The starting design is a nanobody modelled against a bacterial BON domain-containing protein, with CDR2 lying on the target's helices and CDR3 reaching across its strands and loops. Each binding verdict here comes from computed structures and scores, and none from experiment.

Target sequence: MDQKENQTDLKITQQIRQSVMADGSLSFTAKNVKIITAGGKVTLRGPVKTDAERSAIEAAARKVAGVSQVDNQIEVKK

Starting nanobody: QVQLVESGGGLVQAGGSLRLSCAASGYTSGIVRMGWFRQAPGKEREGVAAMFIAEGSTLYADSVKGRFTISRDKGKNTVYLQMDSLKPEDTATYYCAAETEGADLDEYEHWGQGTQVTVSS

Backbone model:
């Protein structure tokens, strides 16, 4: 499942990405997380190093306007 | 089968510049992300830069921010890494990596063979 080019959904994904990238506590791996927005539902996928990173990314997603649901499928590896 | 071919590596003095290229071919689905990674002898491979194609976002490791720029040529699915203000610490084998559309994969699936960058002091 990959990000579609719908402009409203894409803008939400970009805003989440920017918030994640601005978090200095997140590793490059965490900042590389897969973010898919469809109709206000955000799916998060990919590996991170810690549960704290997984939770921080979810929190960043939930704060973005237009997000109605977050489906956190991130896996903690290491 | 997807192939990634890096080029542009070499020997350069500290403070100098290099531009790496990564040409992607053989894909049947679109490419959704491309990235540059590097590995120095005796160290773990680390991420350097990434580009999220549909999203339009770019990501850099803190150690290269302001010095390296990832870009792409839309017509050829070629990705570049412009490396300016090079330091001896940037010495490594640089790898291009890509993820293709449609797979239920969360990581980069395809990797190039690598190109050596050596920065002398």
């Amino acid at each position: 499942m990959d990000q579609k080019e719908n402009q409203t959904d894409l803008k939400i994904t970009q805003q989440i990405r920017q918030s994640v990238m601005a978090d200095g506590s997140l590793s490059f791996t965490a900042k590389n997380v897969k973010i898919i927005t469809a109709g206000g539902k955000v799916t998060l996928r990919g590996p991170v190093k810690t549960d704290a990173e997984r939770s921080a990314i979810e929190a960043a997603a939930r704060k973005v306007a237009g997000v109605s649901q977050v489906d956190n499928q991130i896996e903690v590896k290491k | 089968q997807v192939q990634l071919v890096e080029s542009g590596g070499g020997l350069v003095q500290a403070g100098g510049s290099l531009r790496l290229s990564c040409a992607a071919s053989g894909y049947t689905s679109g490419i959704v992300r491309m990235g540059w990674f590097r590995q120095a002898p005796g160290k773990e491979r680390e991420g350097v830069a990434a580009m999220f194609i549909a999203e339009g976002s770019t990501l850099y490791a803190d150690s290269v921010k302001g010095r390296f720029t990832i870009s792409r040529d839309k017509g050829k699915n070629t990705v570049y890494l412009q490396m300016d203000s090079l330091k001896p610490e940037d010495t490594a084998t640089y790898y291009c990596a890509a993820e293709t559309e449609g797979a239920d994969l969360d990581e980069y699936e395809h990797w190039g063979q690598g190109t050596q960058v050596t920065v002398s002091s």

Numbering is sequential along each chain rather than by an antibody scheme. In CDR2, F52 rests on the target's R17 and N32, E55 forms a salt bridge with R17, and L59 lies against target residues M21, F28, K31 and N32. The target's N32 also hydrogen-bonds to R33 in CDR1 and Y108 in CDR3. Three CDR3 acids, E99, D106 and E107, pair with the target's K34, R45 and K77, respectively. Each candidate is made from the parent, the best design so far, and compared with it.

The first candidate carries F52Y in CDR2, and predicted affinity decreases sharply. The parent's phenyl ring sits against the target's R17 and N32, whereas the tyrosine version cannot be placed on the target with confidence. Only a hydroxyl has been added, which suggests that the site lacks room or a partner for a polar group at the ring's tip. The parent stays.

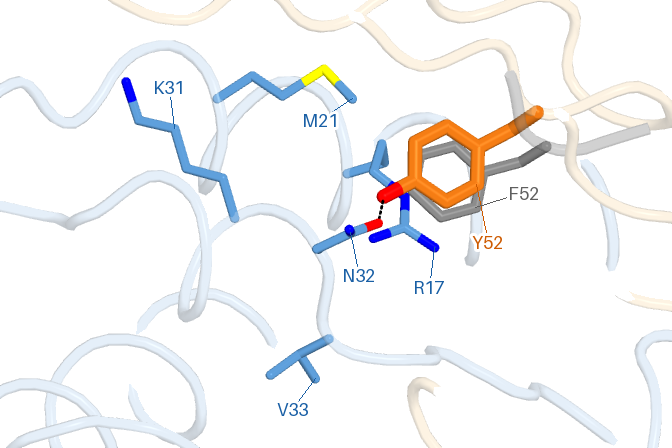
F52Y near target residues R17, M21, K31 and N32, with the old side chain in gray, the new one in orange and the target's residues in blue. Each close-up shows one of several predicted models, with close polar atoms joined by dashes; the description keeps to bonds found in a majority of the models.

E107F, in CDR3, is predicted to boost binding. The glutamate touches the target's P47 and forms a salt bridge with K77; phenylalanine gives up the bridge and keeps the proline contact. Aromatic rings stack well on proline, and that may be worth more than a charge pair competing with water. This candidate becomes the parent.

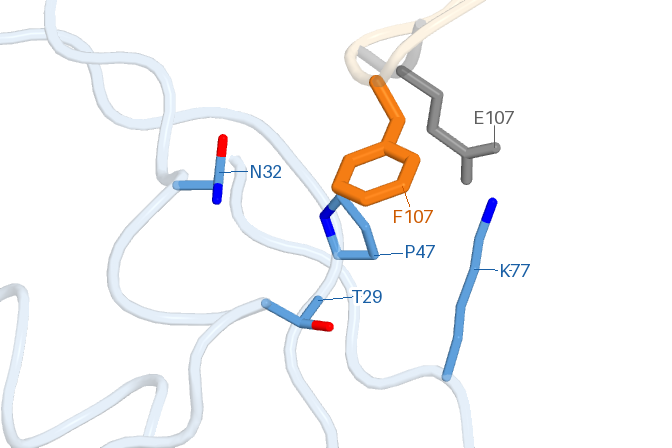
E107F with target residues T29, N32, P47 and K77.

Combining E55I and T58V in CDR2 with D106F in CDR3 gives a candidate that is far inferior by the score. I55 still touches the target's Q14 and R17, but the salt bridge to R17 and the backbone hydrogen bond to Q14 are gone. F106 abandons the bridge to target R45 and only grazes K34, while position 58 remains marginal. Framework residue F37 also leaves the target's F28. Removing two acids from their arginine partners is the likely cost, though their shares cannot be separated.

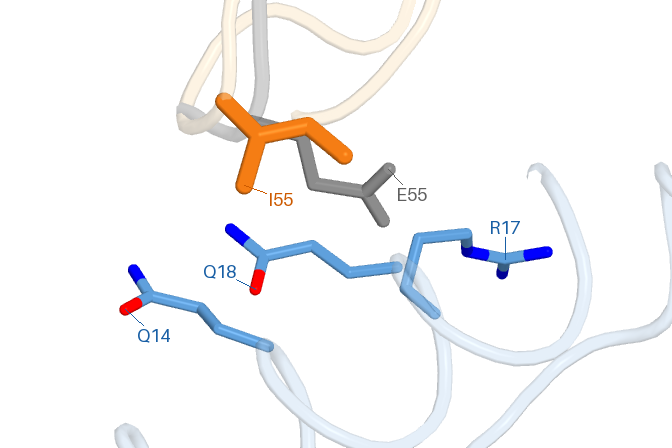
E55I with target residues Q14, R17 and Q18, the old binder laid onto the new pose.

F52I, D106S and Y108Q together are expected to hurt badly. No reliable pose emerges, so only the old contacts can guide an explanation. The candidate removes both aromatic rings that lie on the target's N32, along with the charge that pairs with its R45. Any of these losses could be responsible, and none of the mutations is kept.

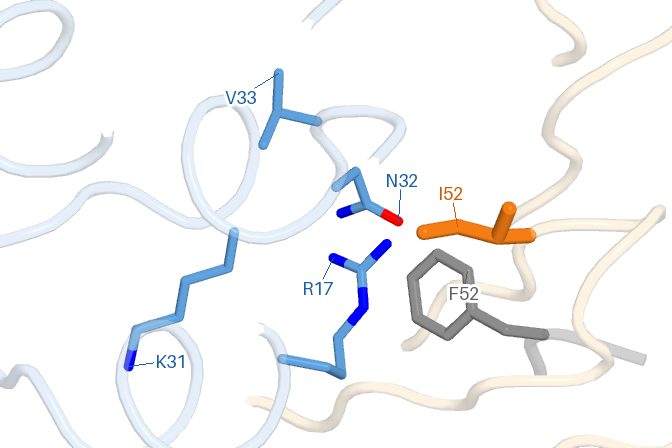
F52I with target residues R17, K31, N32 and V33.

With L59R alone, predicted affinity decreases steeply. This CDR2 leucine lies among the target's M21, F28, K31 and N32, and with arginine the complex has no dependable arrangement. A long, positive side chain is probably a poor match for a largely nonpolar patch edged by a lysine. L59 remains.

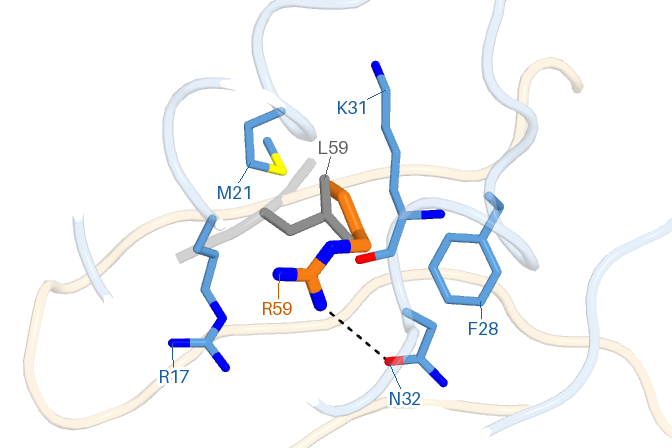
L59R with target residues R17, M21, F28, K31 and N32.

The CDR3 pair E99L and L105S is superior by the score. E99 bridges to the target's K34 but also sits close to the like-charged D2, and L99 makes no stable target contact. Position 105 goes from no steady contact to a light touch on K34. Elsewhere, F107 now reaches the target's T29 and N32, while R33 loses one hydrogen bond to N32 and sits near R17, and L59 slips off N32. Relief of repulsion or a resettled loop could explain the gain, but neither mutation is tested alone. Both enter the parent.

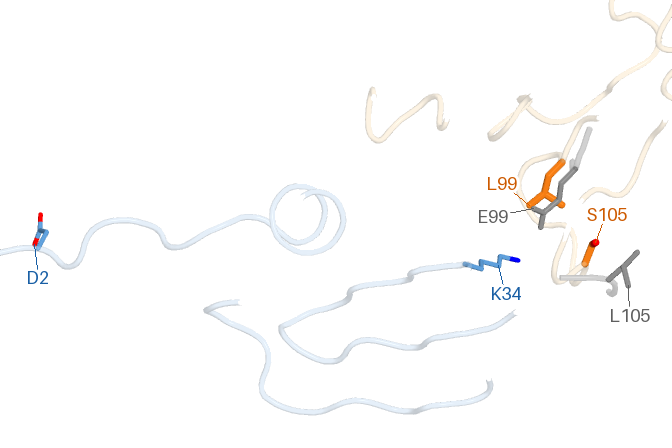
E99L and L105S with target residues D2 and K34.

E55K with F107N is predicted to diminish binding greatly, and the model finds no convincing placement. Lysine puts a positive charge where glutamate pairs with the target's R17. Asparagine removes the broad ring that covers target residues T29, N32 and P47. Either change is a plausible cause, and both are discarded.

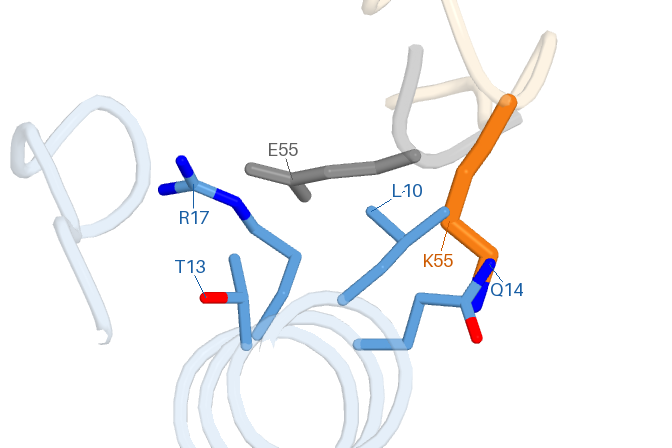
E55K with target residues L10, T13, Q14 and R17, the variant laid onto the earlier design's pose.

The single mutation F52Q brings a large decrease in predicted affinity. Glutamine keeps contact with the target's R17 but not with N32. Nearby, the binder's E55 loses its packing on target T13 and R17 and its backbone hydrogen bond to Q14. The phenyl ring thus seems to help seat the rest of CDR2, which a flexible polar side chain does not manage. F52 is retained.

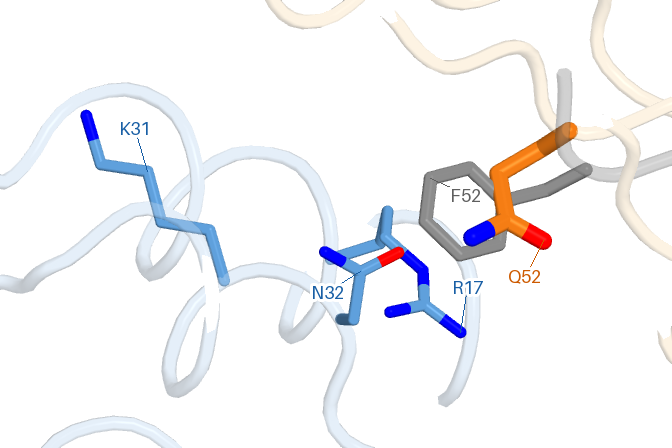
F52Q with target residues R17, K31 and N32.

Predicted affinity increases with A54G, S57L and T58I, all in CDR2. S57 only brushes the target's R17 and M21, whereas L57 lies along Q14, R17 and Q18 on the target helix. These polar residues have carbon-rich stems that a leucine can cover. G54 and I58 stay peripheral, skimming target L10 and M21, respectively. The leucine is the most visible source of the gain, although no candidate isolates it, and all three are carried forward.

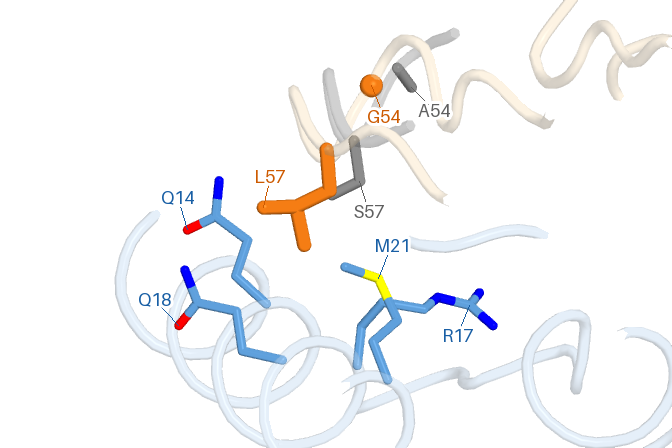
S57L and A54G with target residues Q14, R17, Q18 and M21.

E55D is expected to hurt a great deal. Glutamate touches the target's T13, bridges to R17 and hydrogen-bonds through its backbone to Q14, but aspartate holds no lasting target contact. The binder shifts as well: F52 trades target N32 for M21, L57 leaves Q18, and D106 loses a salt bridge to K34. Since the charge is unchanged, the reach of glutamate's extra methylene appears to matter. The parent keeps E55.

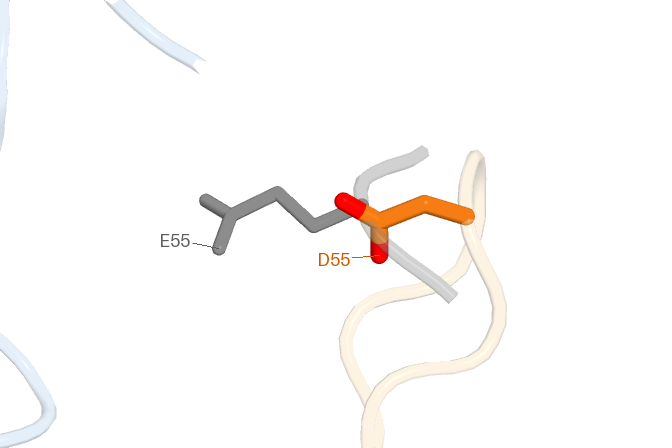
E55D, with the old binder laid onto the new pose and no target residue close enough to be drawn.

R33K in CDR1 plus F107Y in CDR3 leaves predicted affinity about level. Lysine preserves the hydrogen bond to the backbone of the target's N32 and avoids arginine's close approach to target R17. Tyrosine covers the target's T29, N32 and P47 just as phenylalanine does, while the binder's D106 loses its bridge to K34. Both swaps largely conserve the chemistry, and the parent is not replaced.

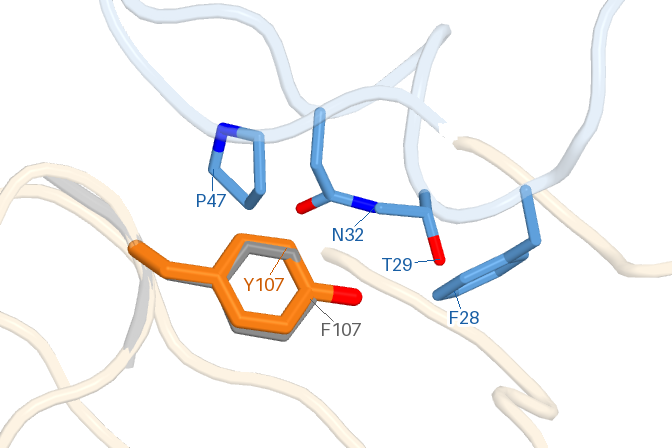
F107Y with target residues F28, T29, N32 and P47.

A candidate with R33S, G102I and F107P is markedly inferior by the score. Serine loses the hydrogen bond to the target's N32 backbone, I102 gives up glycine's backbone bond to target D2, and proline keeps only P47 of the ring's partners. The binder's D106 also loses its bridges to target K34 and R45. New contacts from L99 and E101 to that K34 do not compensate. Replacing a glycine and inserting a proline may reshape CDR3, but the blame cannot be assigned to one mutation.

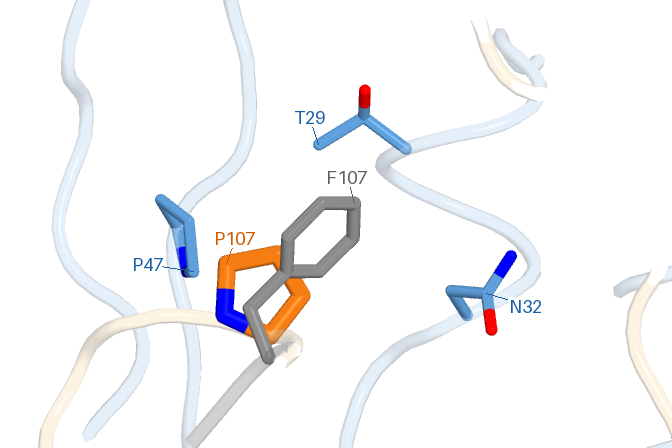
F107P with target residues T29, N32 and P47.

On its own, F107Y scores about the same as the parent. The ring again lies on the target's T29, N32 and P47, and the only contact lost is between the binder's D106 and target G46. This site appears to accommodate a hydroxyl, unlike position 52, without rewarding it. The result also suggests that R33K was roughly neutral in the earlier pair. F107 stays.

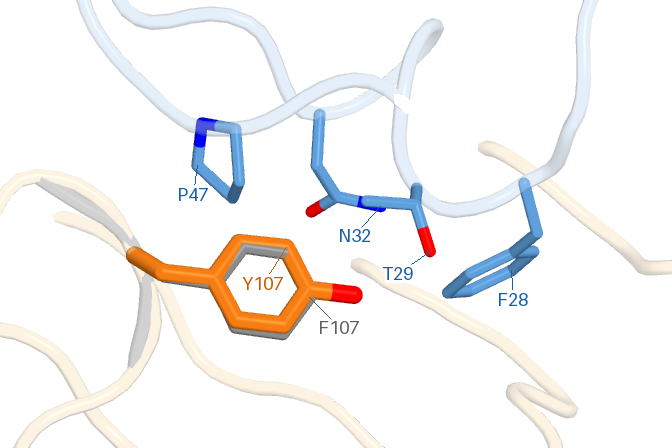
F107Y with target residues F28, T29, N32 and P47.

F52N, E55K and Y108H are together predicted to diminish binding severely. The candidate has no trustworthy pose. It removes the phenyl ring from the target's R17 and N32, reverses the charge facing R17, and replaces the tyrosine that hydrogen-bonds to N32. Given the single mutations at 52 and 55, those two positions could account for the loss, so little is learned about histidine at 108.

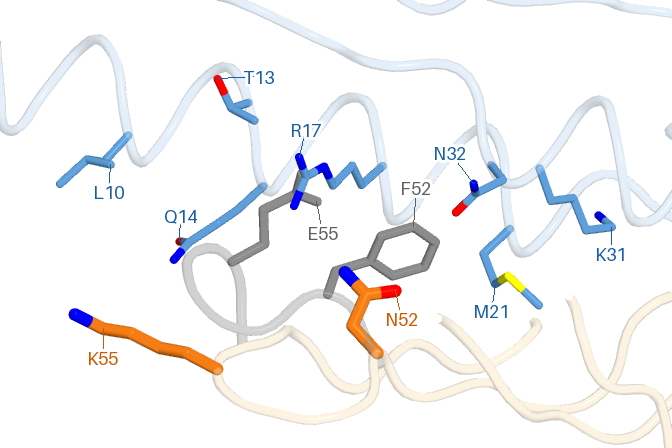
F52N and E55K with target residues T13, Q14, R17, K31 and N32.

For V32A and R33K in CDR1 with E101R in CDR3, predicted affinity is essentially unchanged. The binder's position 32 has no stable contact before or after, and K33 again bonds to the target's N32 backbone. R101 exchanges an unfavorable approach to target D2 for a salt bridge with E5, and the binder's A103 gains a backbone hydrogen bond to target K34. The contacts look better, so they do not explain the flat result. The parent stands.

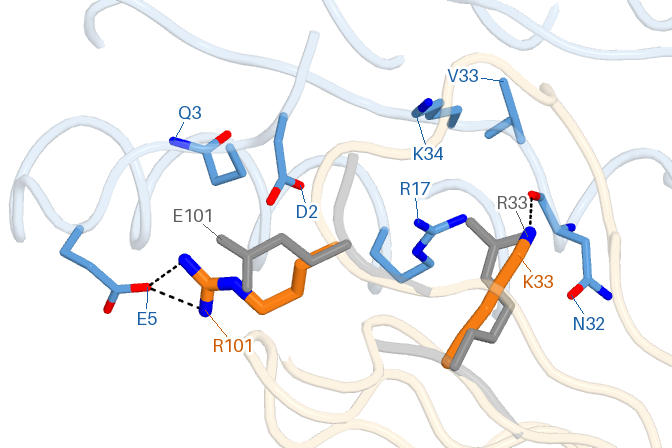
R33K and E101R with target residues D2, E5, R17, N32 and K34.

R33Y, L59Y and E101D are expected to hurt substantially, and the binder cannot be positioned reliably. One tyrosine replaces the arginine that bonds to the target's N32 backbone, and the other must fit where leucine meets target M21, F28 and K31. Aspartate retains the negative charge that the parent holds near target D2. Crowding by either ring is possible but unproven, and the candidate is dropped.

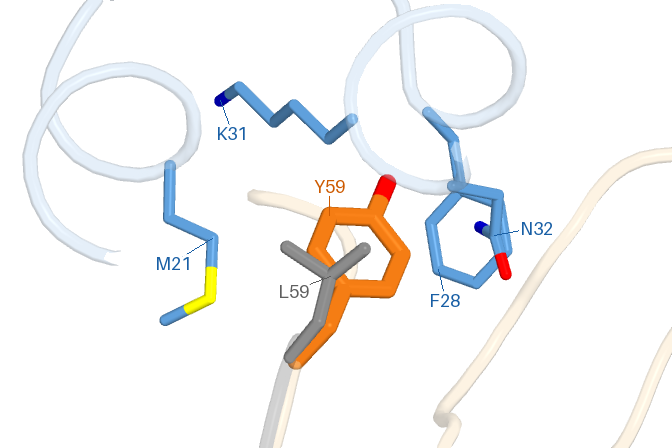
L59Y with target residues M21, F28, K31 and N32, the variant laid onto the earlier design's pose.

Pairing R33G with L59Q decreases predicted affinity by a wide margin. Glycine loses the bond to the target's N32 backbone. Glutamine still touches target F28 and K31 and adds a hydrogen bond to N32, but leaves M21, which the binder's L57 now contacts. In CDR3, L99 and T100 gain contacts with target K34 as D106 loses its bridge to it. The new contacts apparently cannot offset the loss of the arginine, the leucine or both.

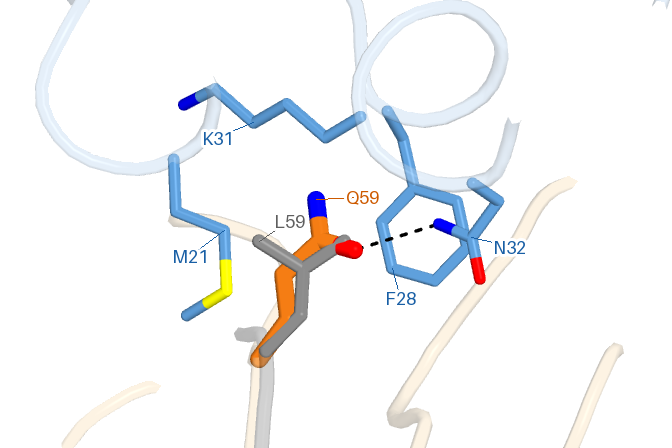
L59Q with target residues M21, F28, K31 and N32.

The best design overall carries A54G, S57L, T58I, E99L, L105S and E107F. It is far superior to the starting design by the score, and its interface is predicted with confidence.

Final nanobody: QVQLVESGGGLVQAGGSLRLSCAASGYTSGIVRMGWFRQAPGKEREGVAAMFIGEGLILYADSVKGRFTISRDKGKNTVYLQMDSLKPEDTATYYCAALTEGADSDFYEHWGQGTQVTVSS

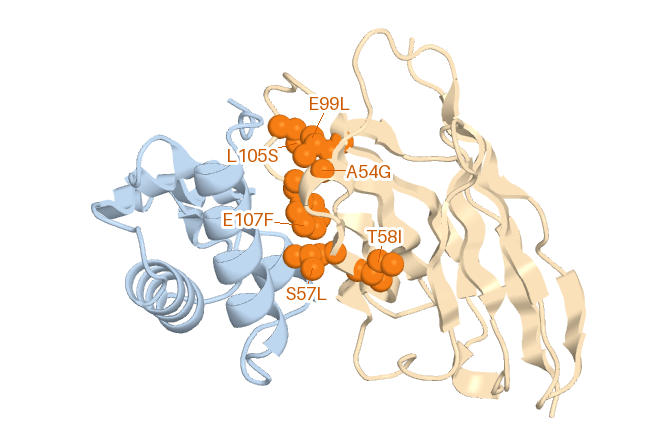
The whole final complex, with the target in pale blue, the binder in pale orange and side chains that differ from the start as orange spheres.

On the target's helices, the predictions favor a closely fitted CDR2: phenylalanine at 52 against R17 and N32, glutamate at 55 to reach R17, and leucine at 59 on M21, F28 and K31. Each of these positions has a single mutation that is predicted to be very costly. Leucine at 57 adds coverage of the helix, though its benefit is seen only in combination.

Around the target's N32, the predictions favor arginine or lysine at binder position 33 to bond to the backbone, and phenylalanine or tyrosine at 107 to cover T29, N32 and P47. The binder's Y108 on target N32, D106 on K34 and R45, and G102 on D2 also look worth keeping, although they are only ever changed alongside other residues.

The changes to avoid, by these predictions, are a polar group at 52, a shorter acid at 55 and a positive charge at 59, and probably any loss or reversal of charge at 55. Extra salt bridges are no guide in themselves: those at 99 and 107 disappear in candidates that score better, and a new one at 101 comes with no predicted gain.